# Designing a minibinder for a Phocaeicola S24 family peptidase

The target is an S24 family peptidase from Phocaeicola, possibly a single domain of it.

Target sequence: MLSSESEKEEKLPSVNQTYEGAPYFNVDFIGGFDVIVNDQTRNPDFYINYPPYNQEGVVWCNLTGHSMEPEISNGDIIALREVTTPIQYLPAGEIYGIVTEEYRTVKRVRLSQKEGFVRLIPSNKSEEFCEQEIPISMILKVYAVLGSIRKFF

Starting binder: MSEEEDENELKLEITLKKPDGKFRKVRGRFVGSTLRIIAYESESADEEDEEEEEYISEMEISIDADKDTLAEQMIQEMFKFLVKVEEAQ

The predicted pose of the binder on its target:
Amino acid sequence: MLSSESEKEEKLPSVNQTYEGAPYFNVDFIGGFDVIVNDQTRNPDFYINYPPYNQEGVVWCNLTGHSMEPEISNGDIIALREVTTPIQYLPAGEIYGIVTEEYRTVKRVRLSQKEGFVRLIPSNKSEEFCEQEIPISMILKVYAVLGSIRKFF
Amino acid sequence: MSEEEDENELKLEITLKKPDGKFRKVRGRFVGSTLRIIAYESESADEEDEEEEEYISEMEISIDADKDTLAEQMIQEMFKFLVKVEEAQ
């Protein structure tokens, strides 16, 4: 015996676009943004729906950490688009979000002199932050960083 | 010399990479009930060379936002302005 009445019928929203815009998620890239976006485990806080900044595939999230200062500051919001081109063929010296099995990071990326490796280069030149070289095979996902929103006080 | 009394002031800067390799920068400053927005074009995201920033346009509007929604509302107004700037080009 069916116990529930018919499901609440979803009204078709007034059609202005099928795409709501580039979502902002109040989550940290470092803390698993890629999983949250893929699994839709959190709703966006708001959307940026203004051409051309609303292209499909663009998502916004928070970035914590100081390694990219002063270009990107702790707590800034960054725009990301996943890229499928292998990292070694992407424009060198640009800022990318890098996902590995163990961690997520945002760095400038250049090819290494060692074949099959890339250099992850912090913008912050303090002694606390050093370049790292990692094998390209370690990289699971790459995001282009398209822009940022920073706060002043 | 001491500052005036601090007010609820929020300053945001949006930096967007353009296809031509240049950057669009939009700076918003909210003080009191007024939001001032200024758009620039820049050759780099990390600008220490003041001559490379080119002023484009600005606007000023009054908004009534509480502290919990101020940043979001500013971001929306700044993008709205940016779209108008891009459409005028």

All structures and binding effects here are model predictions, and experiments could show otherwise.

## The first strand and the helix

The first variant changes the binder's Leu12 to Phe and Glu13 to Arg in its first strand, and Glu72 to Met in its helix. It is predicted to bind far worse than the starting design, the incumbent. Originally, Leu12 lies against target Lys151, Glu13 forms a salt bridge with target Arg150, and Glu72 touches target Phe46. The variant cannot be placed reliably, so its contacts are unknown.

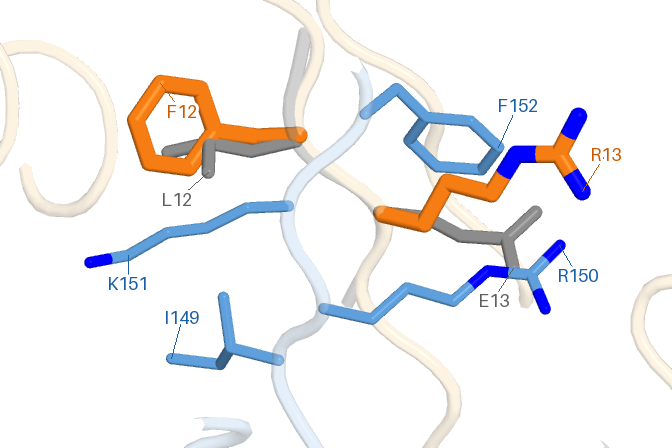
Glu13 to Arg and Leu12 to Phe, overlaid on the earlier pose near target Arg150, Lys151 and Phe152, with old side chains gray, new ones orange and target residues blue. Only one of the repeated predictions is pictured each time, with dashes for its possible hydrogen bonds; the discussion ignores those that don't recur across predictions.

With Ile14 to Leu, Thr15 to Ser and Gln76 to Trp, predicted affinity falls sharply. In the incumbent, Ile14 meets target Ile149, Thr15 pairs backbones with target Ser148, and the helix's Gln76 hydrogen-bonds to the backbone of target Tyr47. Tryptophan may be too bulky there, but the variant's position is too uncertain to tell.

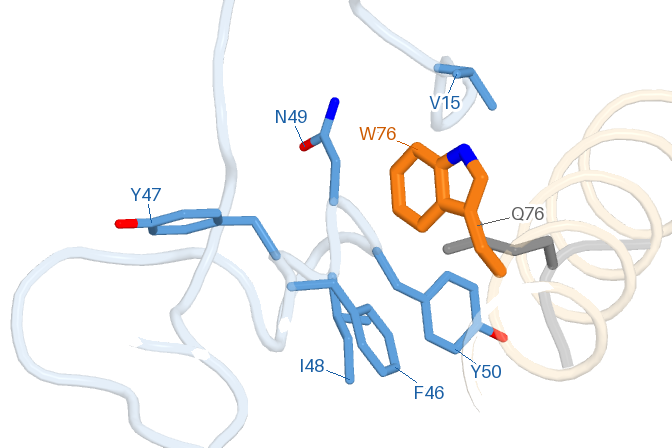
Gln76 to Trp, with target Phe46, Tyr47, Ile48 and Tyr50.

Glu13 to Leu, Thr15 to Ile and Gln76 to Asn together score far below the incumbent. The substitutions remove the charge facing target Arg150, replace a hydroxyl beside target Ser148 and shorten the amide reaching target Tyr47. No dependable complex emerges to separate their effects.

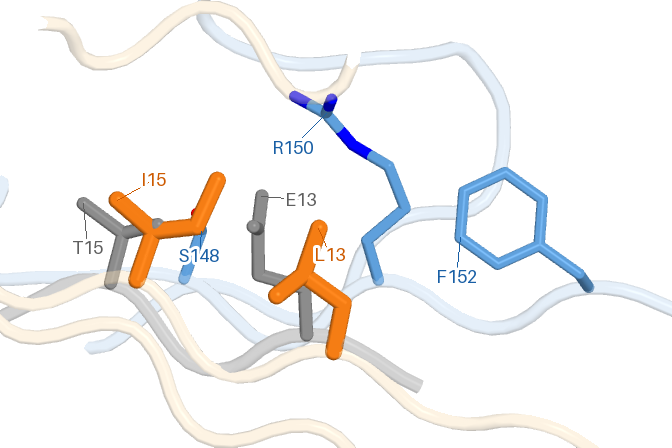
Glu13 to Leu and Thr15 to Ile, with target Ser148, Arg150 and Phe152.

Combining Thr15 to Ile with Glu72 to Ala and Val83 to Ala is predicted to bind much worse. Ile15 keeps the backbone pairing and also touches target Arg150, while the two helix alanines still reach target Phe46 and Tyr50. However, binder Phe79 and Leu82 both leave target Tyr53, among other rearrangements, suggesting that the helix sits differently.

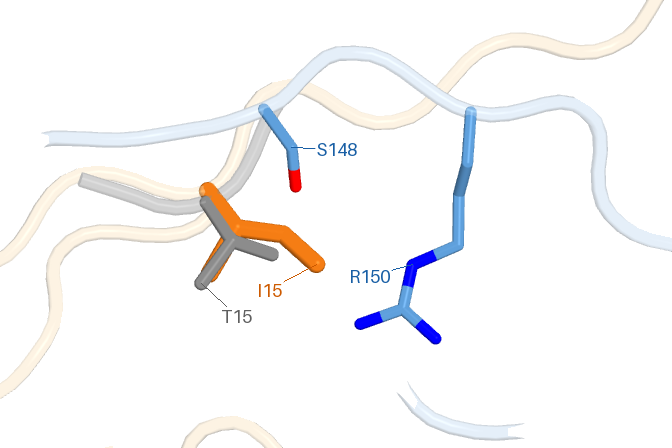
Thr15 to Ile, with target Ser148 and Arg150.

Glu13 to Met alone leaves predicted affinity about level, and the incumbent stays. Methionine gives up the salt bridge and side-chain packing with target Arg150, but retains the backbone hydrogen bond to it and the contact with target Phe152. The charge pair therefore appears dispensable.

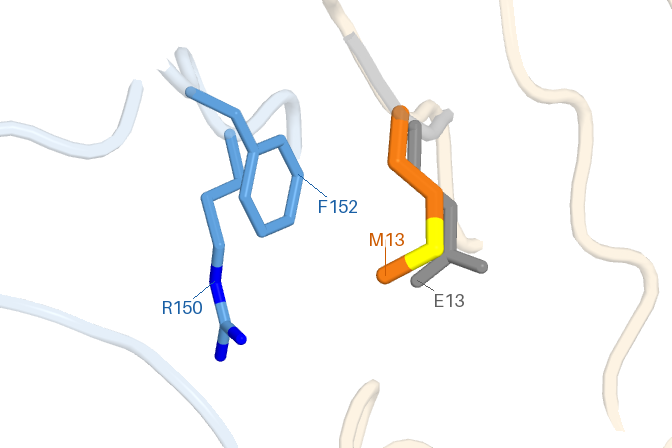
Glu13 to Met, with target Arg150 and Phe152.

Three shortened helix side chains, Glu72 to Asp, Gln76 to Ser and Glu86 to Asp, give a steep fall in predicted affinity. Asp72 still meets target Phe46. Ser76 loses the hydrogen bond to target Tyr47 and only grazes Tyr50, and Asp86 loses a marginal contact with target Tyr53. Reduced reach may matter, though no substitution is isolated.

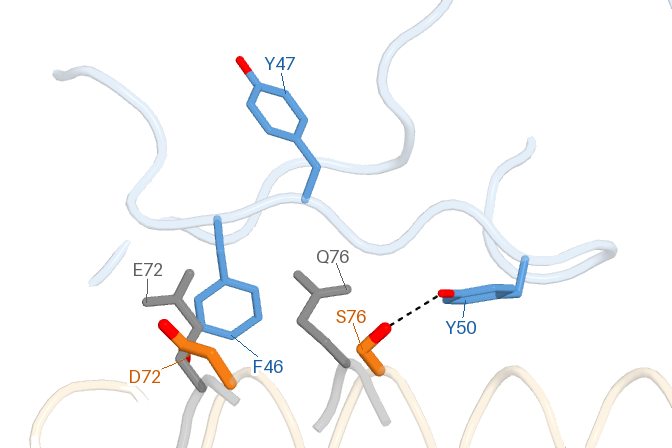
Gln76 to Ser and Glu72 to Asp, with target Phe46, Tyr47 and Tyr50.

Thr15 to Ile by itself is predicted to bind far worse. Its backbone bond to target Ser148 survives and it gains contact with target Arg150, but binder Lys17 loses its backbone bond to target Leu146. The larger, nonpolar side chain may disturb that end of the strand pairing. This substitution could be enough to explain both earlier losses that include it.

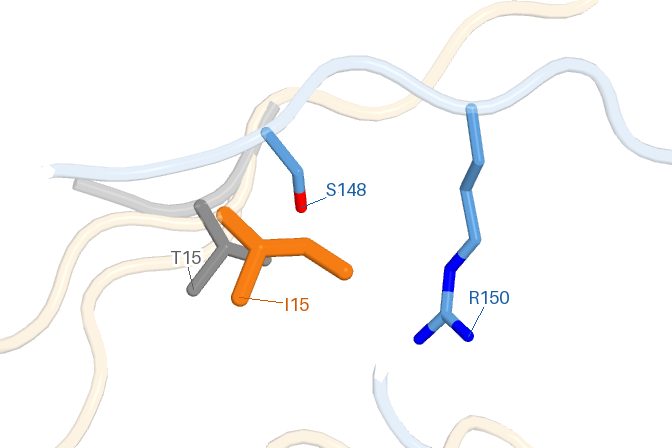
Thr15 to Ile, beside target Ser148 and Arg150.

## The strand's ends and the helix's aromatic contacts

A variant with Lys11 to Met, Lys17 to Arg and Phe79 to Arg scores far below the incumbent. The two lysines normally pair backbones with target Phe152 and Leu146, while Phe79 nestles among target Ile48, Tyr50, Tyr53 and Trp60. Putting a charge in that hydrophobic cluster is plausibly costly, although no trustworthy structure supports the inference.

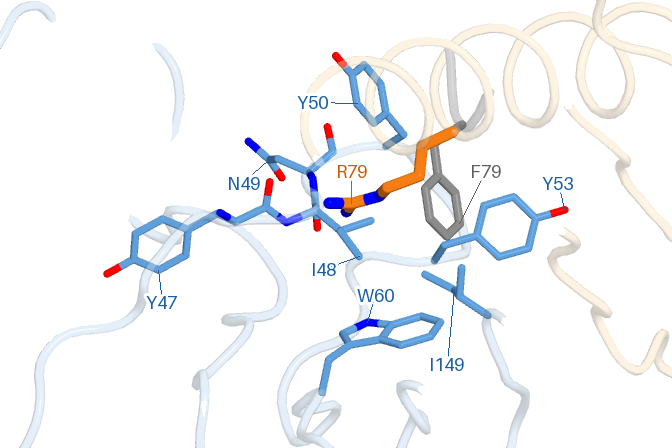
Phe79 to Arg, overlaid on the earlier pose among target Ile48, Tyr50, Tyr53 and Trp60.

Predicted affinity also falls heavily with Leu12 to Ile, Lys17 to Glu and Phe79 to Lys. Besides altering the binder's contact with target Lys151, this again charges position 79 and turns the salt-bridge partner of target Glu94 into an acid. Either charge change could hurt, but the binding arrangement is unresolved.

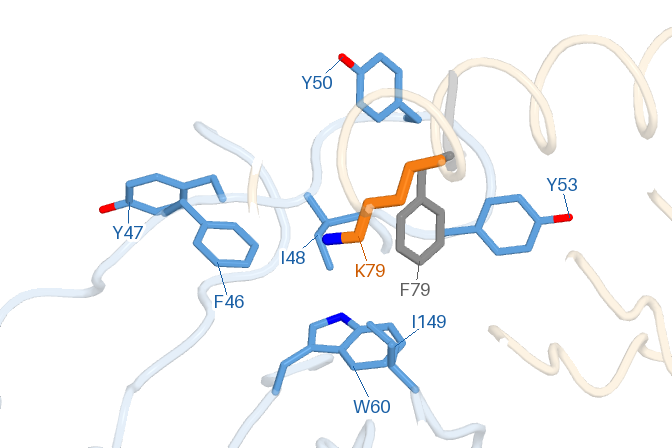
Phe79 to Lys, overlaid on the earlier pose among target Ile48, Tyr50, Tyr53 and Trp60.

Leu12 to Gln, Ile14 to Trp and Lys17 to Tyr, all in the strand, are predicted to bind far worse. They put a polar group by target Lys151 and a large ring by target Ile149, and remove the charge opposite target Glu94. With no reliable placement, crowding and the lost salt bridge remain only possible causes.

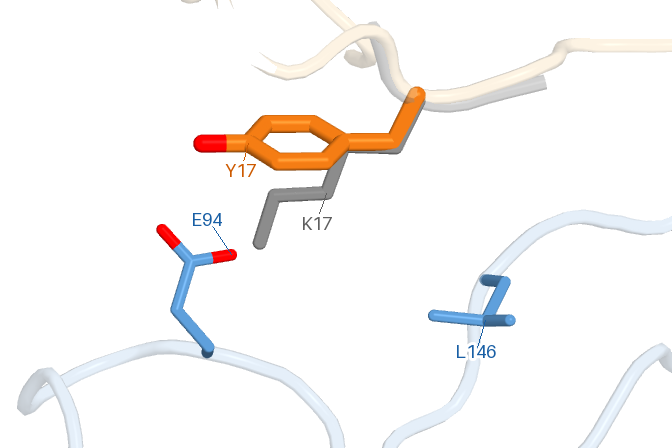
Lys17 to Tyr, overlaid on the earlier pose near target Glu94 and Leu146.

Glu13 to Arg, Leu82 to Ala and Val83 to Glu bring a large fall in predicted affinity. Arg13 keeps the backbone bond to target Arg150 without the salt bridge, and Glu83 still touches target Tyr50. Ala82 no longer reaches target Tyr53, which binder Phe79 also leaves. Since Met13 tolerates losing the salt bridge, weaker helix packing or the added positive charge are likelier causes.

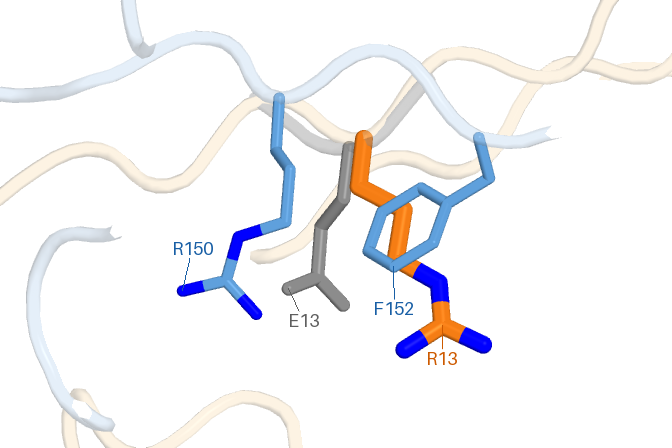
Glu13 to Arg, with target Arg150 and Phe152.

The combination of Lys11 to Phe, Ile75 to Met and Glu86 to Arg scores about even with the incumbent and is not kept. Phe11 preserves the backbone bond and packing with target Phe152, and the helix's Met75 covers target Phe46 and Ile149 as isoleucine does. Arg86 picks up target Pro52, with no net benefit evident.

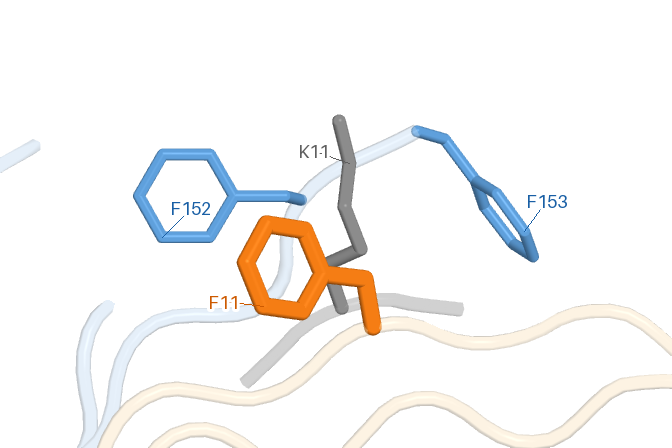
Lys11 to Phe, with target Phe152 and Phe153.

## The loop and the start of the strand

Ala45 to Arg, in a binder loop, is predicted to bind better and becomes the incumbent. Alanine makes no lasting contact, whereas arginine reaches target Glu71 and Ile95. Its long side chain probably helps by extending the interface onto this partly acidic, partly hydrophobic patch, despite the like charge of target Arg108 nearby.

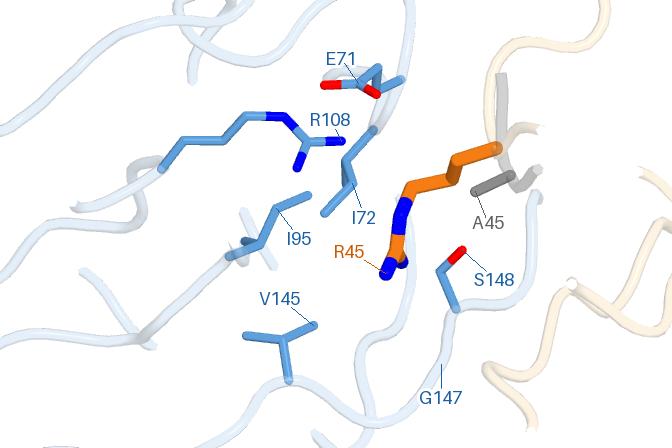
Ala45 to Arg, with target Glu71, Ile95 and Arg108.

On this background, Lys11 to Arg leaves predicted affinity essentially unchanged and is set aside. Here lysine rests against target Phe153, while arginine hydrogen-bonds to the backbones of target Phe152 and Phe153 and lies along the Phe152 side chain. Binder Val83 loses touch with target Tyr53, which may offset the gain.

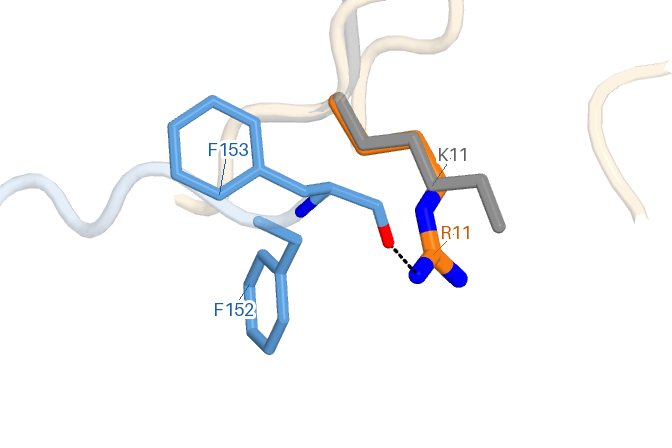
Lys11 to Arg, with target Phe152 and Phe153.

With Leu10 to Met, Glu13 to Leu and Ala65 to Met, predicted affinity rises, and all three join Arg45 in the new incumbent. Leu10 only brushes target Lys151, but Met10 settles against both Lys151 and Phe153. Leu13 keeps the backbone bond to target Arg150 and adds contact with target Phe152, which Glu13 lacks in the Arg45 design. Loop position 65 stays clear of the target either way.

Meanwhile, binder Glu47 gains a backbone bond to target Pro70, contact with target Glu71 and a hydrogen bond to target Ser73. Both the nonpolar packing and the closer loop may contribute, and no single substitution can be credited.

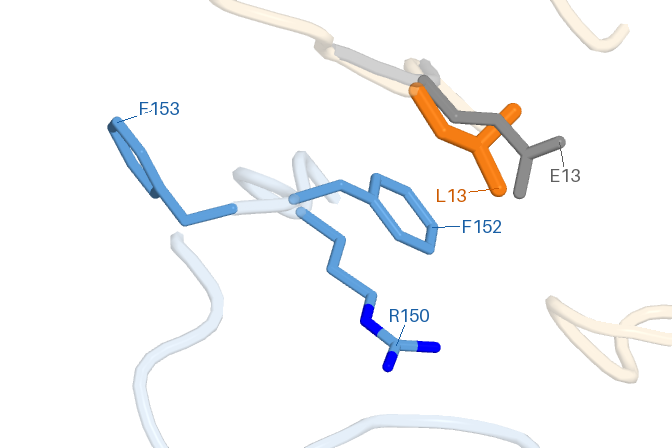
Glu13 to Leu, with target Arg150, Phe152 and Phe153.

Tried on this incumbent, Lys11 to Arg scores about the same and is not adopted. Both residues make the same backbone bond and side-chain contact with target Phe152, consistent with a position that relies mainly on its backbone.

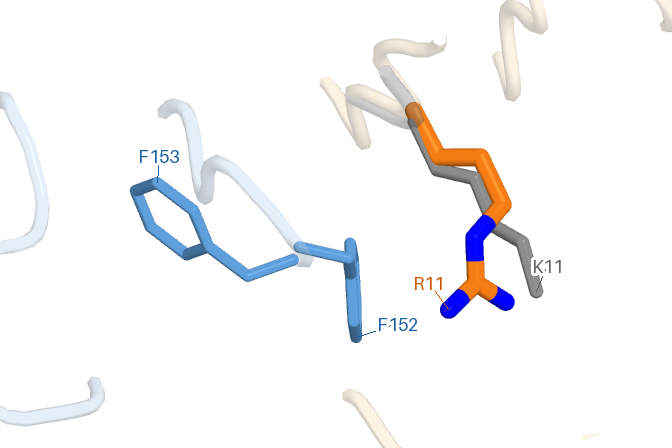
Lys11 to Arg, beside target Phe152 and Phe153.

## The helix beside target Tyr47

Gln76 to Asn alone is predicted to bind about as well as the incumbent, which remains in place. The shorter amide trades the hydrogen bond to target Tyr47 for contact with target Tyr50. That bond thus seems replaceable, at least in this background, and its loss need not explain the earlier declines involving position 76.

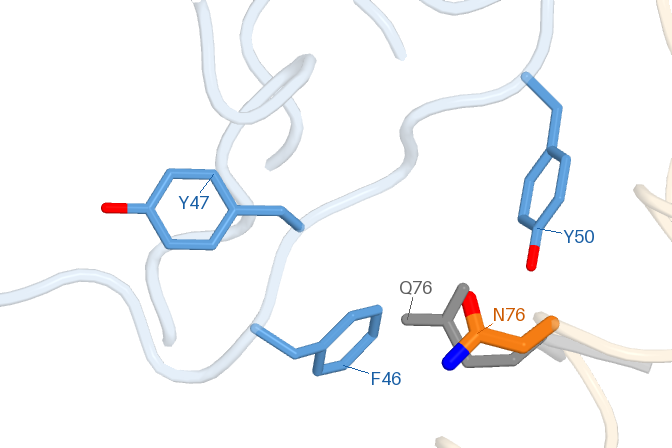
Gln76 to Asn, with target Phe46, Tyr47 and Tyr50.

## The whole interface

The best design carries Leu10 to Met, Glu13 to Leu, Ala45 to Arg and Ala65 to Met. It is predicted to bind better than the start, with a confidently modelled interface.

Its sequence: MSEEEDENEMKLLITLKKPDGKFRKVRGRFVGSTLRIIAYESESRDEEDEEEEEYISEMEISIDMDKDTLAEQMIQEMFKFLVKVEEAQ

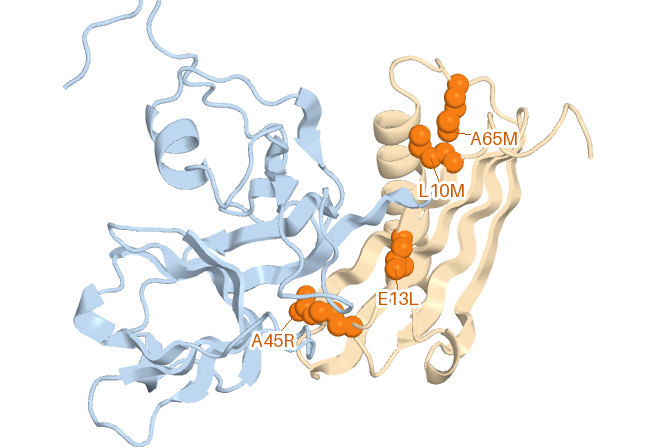
The final complex, with the target pale blue, the binder pale orange and the substituted side chains as orange spheres.

The predictions favor a binder strand, residues 11 to 17, that pairs backbones with target Leu146 through Phe152. Keep Thr15, where isoleucine alone is strongly disfavored. Position 11 tolerates lysine, arginine and, in combination, phenylalanine. Position 13 accepts methionine or leucine and needs no acid. Met10 suits the surface of target Lys151 and Phe153. Leu12, Ile14 and Lys17, which bridges to target Glu94, are safest retained, though each was changed only in combinations.

On the helix, the predictions favor hydrophobic side chains: Ile75 against target Phe46 and Ile149, Phe79 in the aromatic cluster, and Leu82 and Val83 over target Tyr53 and Tyr50. Position 76 takes either amide. Avoid charging position 79 or shrinking several helix contacts at once, although that evidence also comes from combined substitutions.

In the loop, they favor Arg45 reaching target Glu71 and Ile95, the only substitution predicted to help on its own. The best design also has binder Glu47 and Glu48 forming salt bridges with target Arg150, so these acids are worth preserving, though neither was varied.